# Designing a nanobody against a Streptomyces acyl carrier protein

The target is an acyl carrier protein from Streptomyces.

Target sequence: MNQLTYTDLKALILACRSDLEELFESGDLSDTTFDEIDFDSLSRTELAEKINDSSGKEIPDDIVFEAATPRVLLEKVNAYLTGT

Starting nanobody, numbered sequentially along its chain: QVQLQESGGGLVQPGGSLRLSCAASGFTSSIRIMGWFRQAPGKEREFVAASIRRLGITNYADSVKGRFTISTDNAKNTVYLQMNSLNSGDTAVYYCAAKLSPGGRIKSPSEYNYWGQGTQVTVSS

The two are predicted to dock like this:
């Protein structure tokens, strides 16, 4: 996979935190902070691993840990994957 | 540590309206979701509506969507349920509930940490 879609990222987030499924079904969380949904450092680490496995690249940890929202994370990951 | 008090229940004709209120007190900053549930005689408590605080997101049971509206007054720590186009299937005790976590099953009563005493809504001609 060369780039992620939001649907791809949502699936990876839910693979880390399946308990958030109903929250994601209730509305668009792309601009909600990870802190607002209690997405802790363990979950962030797991998400980083899943992104690496999915993309076949080693995304810098600071991208995954510093992105405040899913939208920002998706944008930064895709920028890294395309070299921009 | 959180107390919830419902009000606004009563007897109403089919097609009528009621507005329920739920006032929260105590450590209300810990509340992440405010929900309404209802229980008809001989039935299990069922989900009606929820407001996910700070996210501006609402969730409704299919049976009430378009007829009921949940809203909040954060200054008063109060959540409201405006119930329109009521029918006999809406007859139940309505409960306000508070959930301290955004995760889990929003529609499941077992996920909610605090409950009000309930207010009776009766729809009959």
């Amino acid at each position: 996979m060369n780039q992620l879609t939001y649907t791809d990222l949502k699936a990876l987030i839910l693979a880390c935190r399946s308990d958030l499924e109903e929250l994601f079904e209730s509305g668009d969380l792309s601009d909600t902070t990870f802190d607002e949904i209690d997405f802790d450092s363990l979950s962030r680490t797991e998400l980083a691993e899943k992104i690496n496995d999915s993309s076949g690249k080693e995304i810098p940890d600071d991208i995954v840990f510093e992105a405040a929202t899913p939208r920002v994370l998706l944008e930064k990951v895709n920028a890294y994957l395309t070299g921009t | 540590q959180v107390q919830l008090q419902e009000s606004g229940g009563g007897l109403v004709q089919p097609g009528g309206s009621l507005r329920l209120s739920c006032a929260a007190s105590g450590f209300t900053s810990s509340i992440r979701i405010m929900g309404w549930f209802r229980q008809a005689p001989g039935k299990e408590r069922e989900f009606v509506a929820a407001s996910i605080r700070r996210l501006g997101i609402t969730n409704y049971a299919d049976s009430v969507k378009g007829r009921f509206t949940i809203s909040t007054d954060n200054a008063k720590n109060t959540v409201y349920l405006q119930m329109n186009s009521l029918n006999s299937g809406d007859t139940a005790v309505y409960y306000c509930a508070a959930k301290l976590s955004p995760g889990g099953r929003i529609k499941s009563p077992s996920e909610y940490n605090y409950w009000g005493q309930g207010t009776q809504v009766t729809v009959s001609s």

All structures and binding outcomes here are computed predictions, not measurements.

## The binding loops at the target surface

Problem 1. Is there any binding benefit from S29→E/I52→W in the nanobody?

Solution. Yes, a predicted benefit. In CDR2, I52 rests against target L23 alone, whereas the broader tryptophan also covers E22 and S26. Binder R54 gains a salt bridge to target E36, and binder I57 takes over from I106 against L23, although binder R32 loses its hydrogen bond to the E36 backbone.

Position 29, in CDR1, makes no lasting contact before or after. Tryptophan is therefore the likelier contributor, but the pair cannot be separated. Both mutations carry forward.

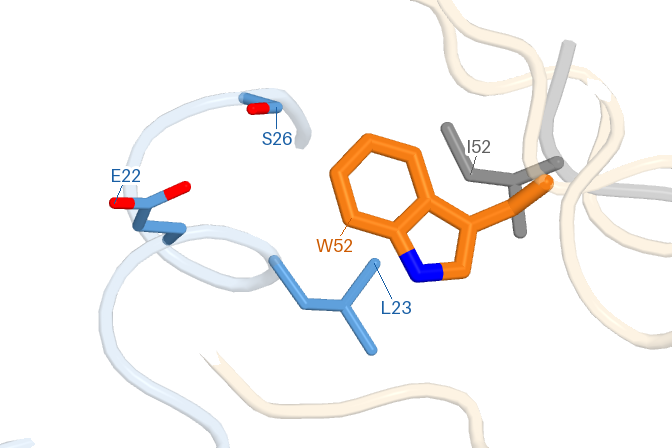
I52→W beside target E22, L23 and S26, with the old side chain gray, the new one orange and target residues blue. In every panel, a dashed line is a polar contact in that particular model; the text follows the consensus of the predictions, so the two can differ.

Problem 2. Would K107→R be worth keeping for binding?

Solution. Yes, predicted binding improves, and the mutation stays. Both lysine and arginine at this CDR3 position only graze target E22, while binder R32 recovers its hydrogen bond to the target E36 backbone. Arginine's more widely spread charge may suit the acidic neighborhood, but its direct contacts do not explain the gain.

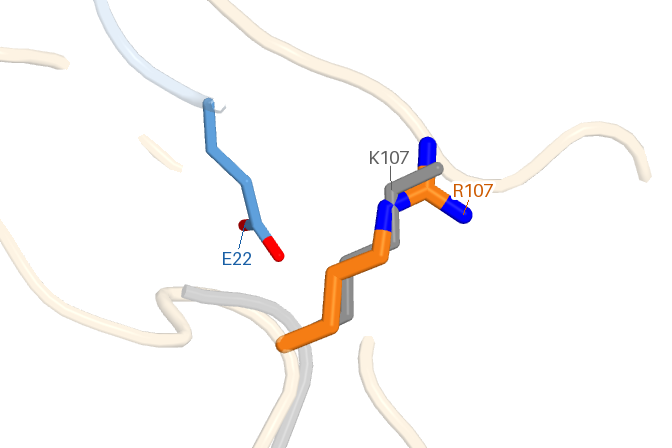
K107→R beside target E22.

## The middle of CDR3

Problem 3. Is G104→F beneficial, detrimental or neutral?

Solution. Beneficial, by prediction. Glycine offers only a backbone hydrogen bond to target D19. Phenylalanine keeps a bond to D19 and settles against target L20, L23, I37 and D38, probably burying a largely nonpolar patch.

Binder R105 also engages target S18 and D19, and R107 closes against target E22, although the R32 hydrogen bond and some CDR2 packing disappear. This variant becomes the best design so far.

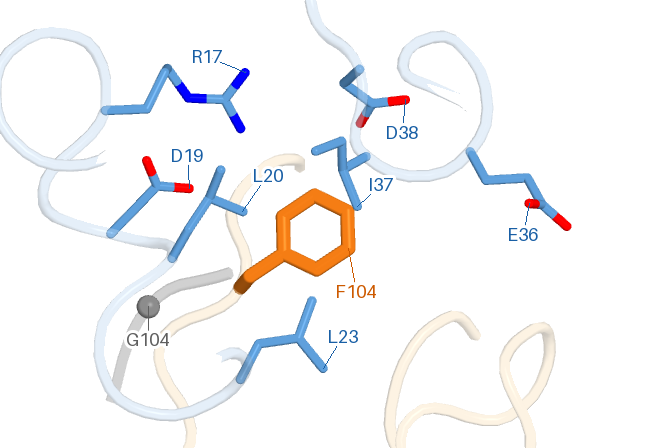
G104→F among target D19, L20, L23, I37 and D38.

Problem 4. Does F104→V weaken or strengthen the binder's grip?

Solution. It greatly weakens the modelled grip. Valine bonds through its backbone to target D19 and leans on that residue, but no longer reaches L20, L23, I37 or D38. Binder R105 also releases target S18 and D19. Being hydrophobic is apparently insufficient without the ring's reach, so F104 stays.

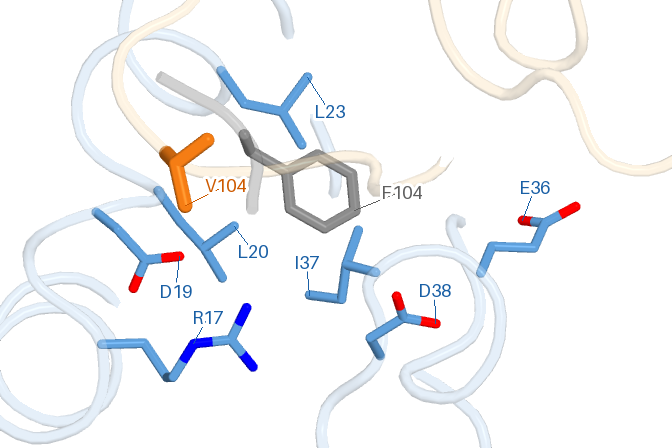
F104→V among target D19, L20, L23, I37 and D38.

## Where CDR2 and CDR3 meet target E22 and L23

Problem 5. Does L55→T bring any binding benefit?

Solution. None: it is a large predicted liability and is dropped. This CDR2 leucine lies against target L23 and E36, while the threonine variant has no reliable bound arrangement. A shorter, more polar side chain plausibly fails to fill that space.

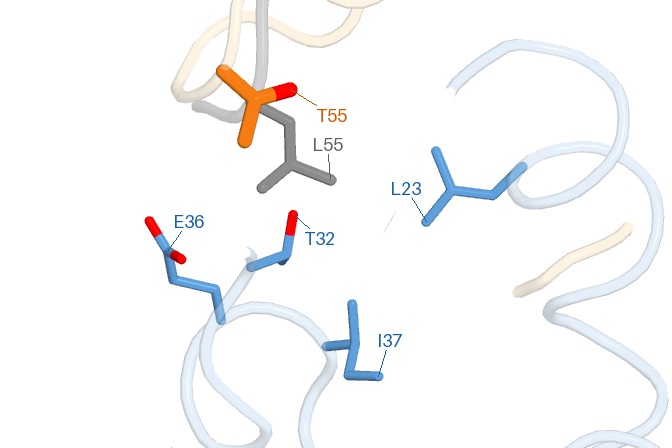
L55→T overlaid on the earlier design's pose, near target L23, T32, E36 and I37.

Problem 6. If I106→N were adopted, would it be worth keeping?

Solution. No, predicted binding declines. Asparagine preserves this CDR3 position's backbone hydrogen bond to target E22 but loses isoleucine's packing there. That loss need not be the cause, since replacing a nonpolar, beta-branched side chain with an amide may also unsettle the loop.

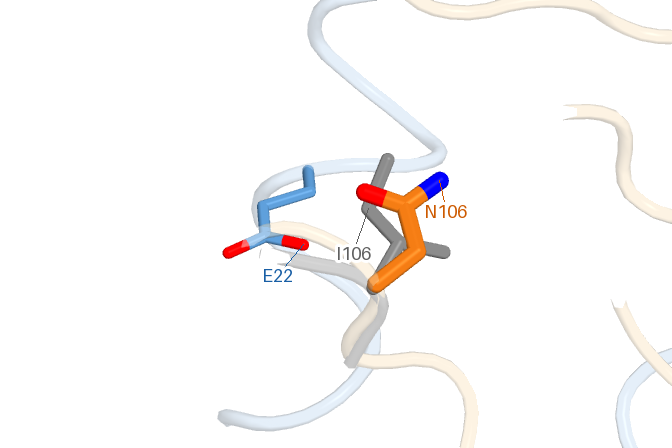
I106→N beside target E22.

Problem 7. Which label fits T58→I/R107→Q: beneficial, detrimental or neutral?

Solution. Strongly detrimental in the prediction, so neither mutation is kept. Beforehand, T58 in CDR2 just brushes target S26 and R107 rests on target E22. Afterward, the binder cannot be placed with confidence. Losing a positive charge beside a glutamate is a reasonable suspect, but either mutation could be responsible.

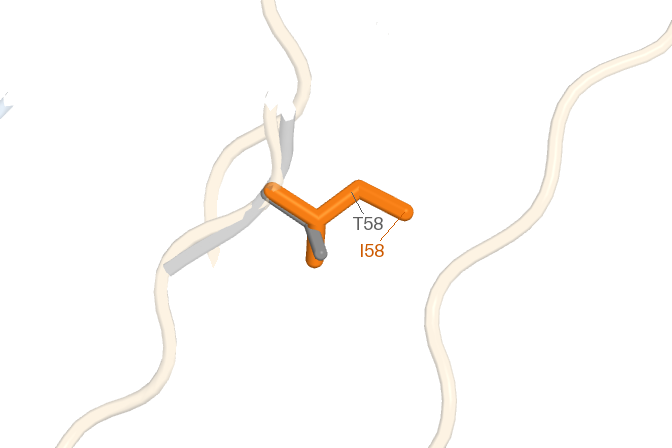
T58→I overlaid on the earlier design's pose, with no target residue close enough to draw.

Problem 8. Does I57→F loosen or tighten the hold on the target?

Solution. Neither: the computed hold is essentially unchanged. Isoleucine in CDR2 already covers target L23 and S26, and phenylalanine extends this to G27 and L29. The added contacts bring no evident advantage, suggesting that isoleucine supplies enough nonpolar surface. I57 remains.

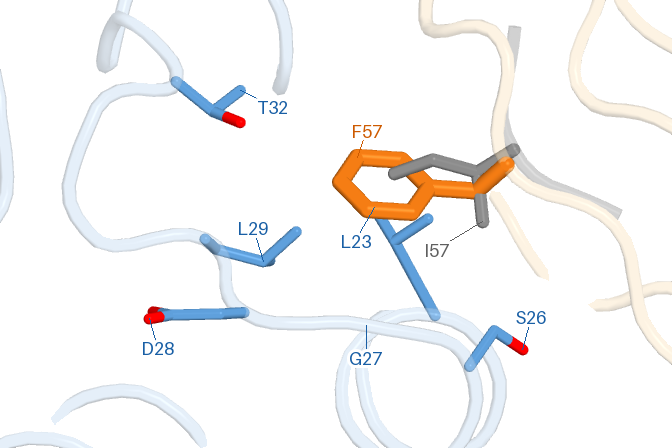
I57→F beside target L23, S26, G27 and L29.

Problem 9. Is there a binding benefit from F104→H?

Solution. No, it is a predicted liability, and F104 stays. Histidine retains a backbone hydrogen bond to target D19 but gives up the packing against L20, L23, I37 and D38. Binder R105 and R107 lose their contacts too. This patch seems to prefer a larger, less polar ring.

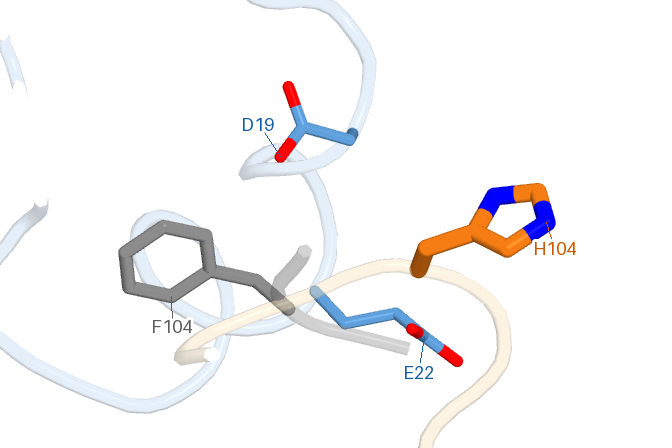
F104→H near target D19 and E22, with the old binder overlaid on the new pose.

Problem 10. Would I57→E be worth adopting?

Solution. No, predicted binding falls sharply. Isoleucine sits against target L23 and S26, whereas glutamate yields no dependable complex. The likely difficulty is placing a negative charge against a leucine on an already acidic target.

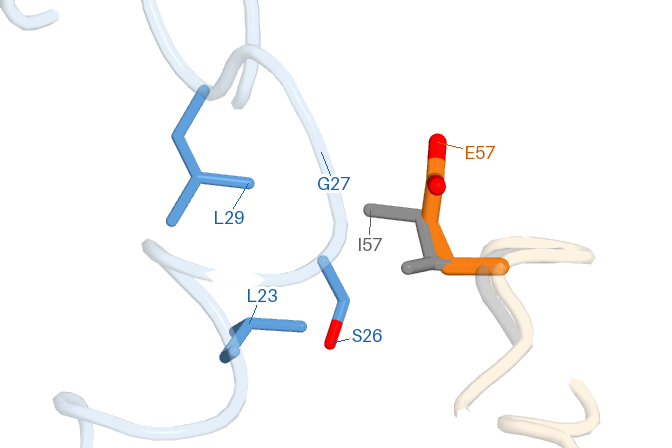
I57→E overlaid on the earlier design's pose, near target L23, S26, G27 and L29.

Problem 11. Is W52→I/F104→G best called beneficial, detrimental or neutral?

Solution. Detrimental, with a large predicted loss. Position 52 keeps only target L23, giving up E22 and S26, and position 104 keeps only a backbone bond to target D19. The binder shifts, and its L55 and I57 also leave L23. The rings may together seat the loops around that leucine, though this variant cannot apportion the loss. Both are retained.

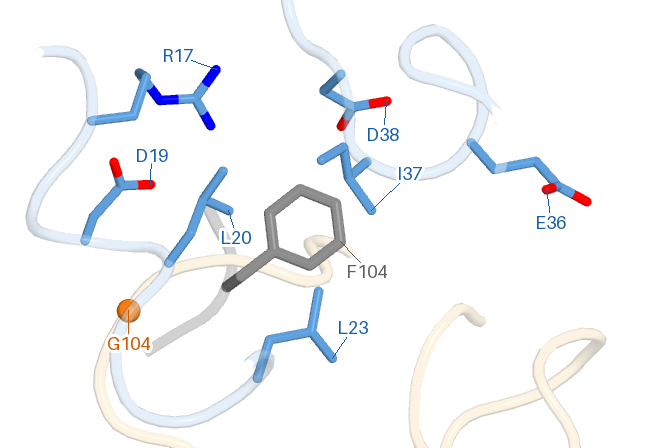
F104→G among target D19, L20, L23, I37 and D38.

## Around the target's acidic side chains

Problem 12. Does G103→H strengthen or weaken the grip?

Solution. It weakens the predicted grip severely and is discarded. This CDR3 glycine scarcely meets target D19, yet histidine leaves no trustworthy pose. So slight a contact does not explain the result. The loop may need glycine's small size or backbone freedom.

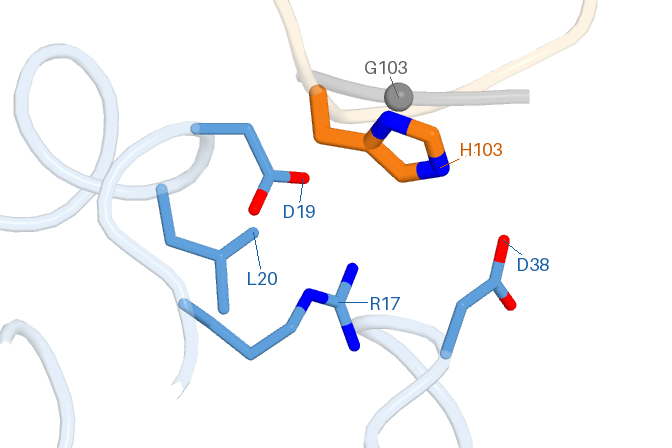
G103→H near target R17, D19, L20 and D38.

Problem 13. Does binding gain anything from I106→V?

Solution. No predicted benefit and no real harm, so I106 remains. Like asparagine, valine keeps the backbone bond to target E22 and loses the packing, yet only asparagine does worse. Nonpolar character or beta branching therefore seems to matter more than that packing.

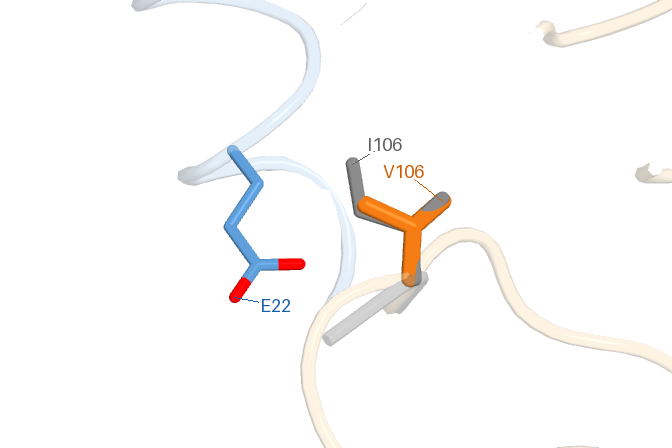
I106→V beside target E22.

Problem 14. Is R107→Y worth keeping for binding?

Solution. No, expected binding drops steeply. Arginine lies against target E22, while the tyrosine variant finds no convincing placement. A flexible, positive side chain probably suits this acidic edge better than a neutral ring, even without a modelled salt bridge.

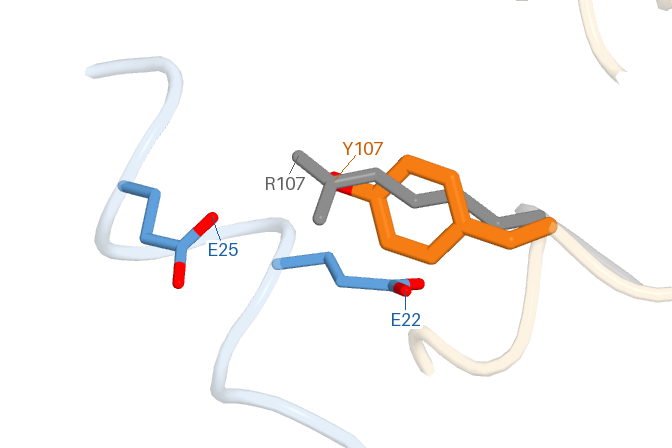
R107→Y overlaid on the earlier design's pose, near target E22 and E25.

Problem 15. Does L55→E/R107→I count as beneficial, detrimental or neutral?

Solution. Highly detrimental, by prediction, and the pair is rejected. In the best design so far, L55 meets target L23 and E36, and R107 meets target E22. The variant has no reliable pose to compare. Both mutations make the binder more negative, which may repel this acidic surface, but their shares are unknown.

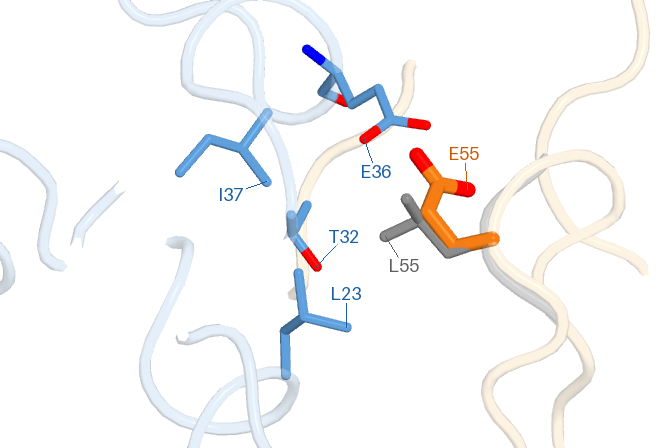
L55→E overlaid on the earlier design's pose, near target L23, T32, E36 and I37.

Problem 16. Does R105→N weaken or strengthen the hold?

Solution. It greatly weakens the modelled hold, so R105 stays. This CDR3 arginine hydrogen-bonds to target S18 and lies against D19, whereas asparagine merely skims E22. Binder F104 also loses its bond to target D19 and its packing against L20 and L23. Despite some new contacts from binder I57 and P102, arginine appears important for keeping the neighboring ring seated.

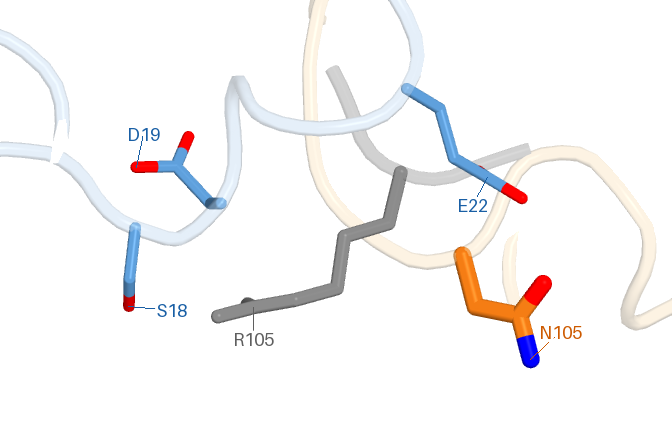
R105→N near target S18, D19 and E22.

## The whole interface

The best design overall carries S29→E/I52→W/G104→F/K107→R. Its predicted binding is far better than the starting nanobody's, and its interface is modelled with confidence.

Final sequence: QVQLQESGGGLVQPGGSLRLSCAASGFTESIRIMGWFRQAPGKEREFVAASWRRLGITNYADSVKGRFTISTDNAKNTVYLQMNSLNSGDTAVYYCAAKLSPGFRIRSPSEYNYWGQGTQVTVSS

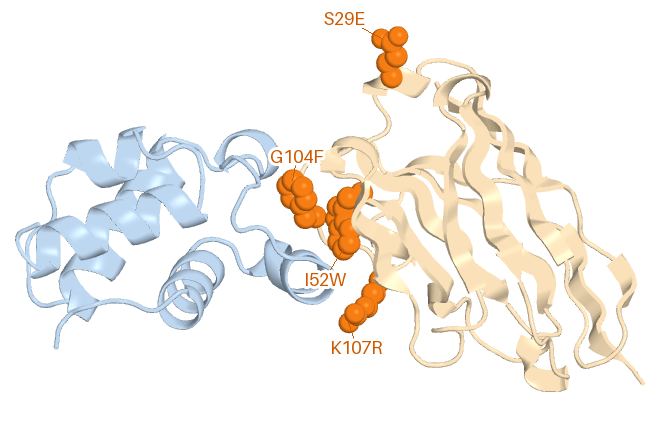
The final complex, with the target pale blue, the binder pale orange and side chains that differ from the start as orange spheres.

The predictions favor a binder that surrounds target L23 with nonpolar side chains. Phenylalanine at 104 has the clearest support, alongside leucine at 55 and isoleucine or phenylalanine at 57. Tryptophan at 52 fits this picture but is never tested alone.

Around that patch, they favor arginine at 105 facing target S18 and D19, arginine at 107 facing target E22, glycine at 103, and isoleucine or valine at 106. Binder R32 forms a salt bridge with target D38 and binder N59 hydrogen-bonds to target S26, though neither position is varied.

The predictions argue against smaller or more polar residues at 55 and 104, bulk at 103, asparagine at 106, negative charge against the nonpolar patch, and the loss of either arginine at 105 or 107.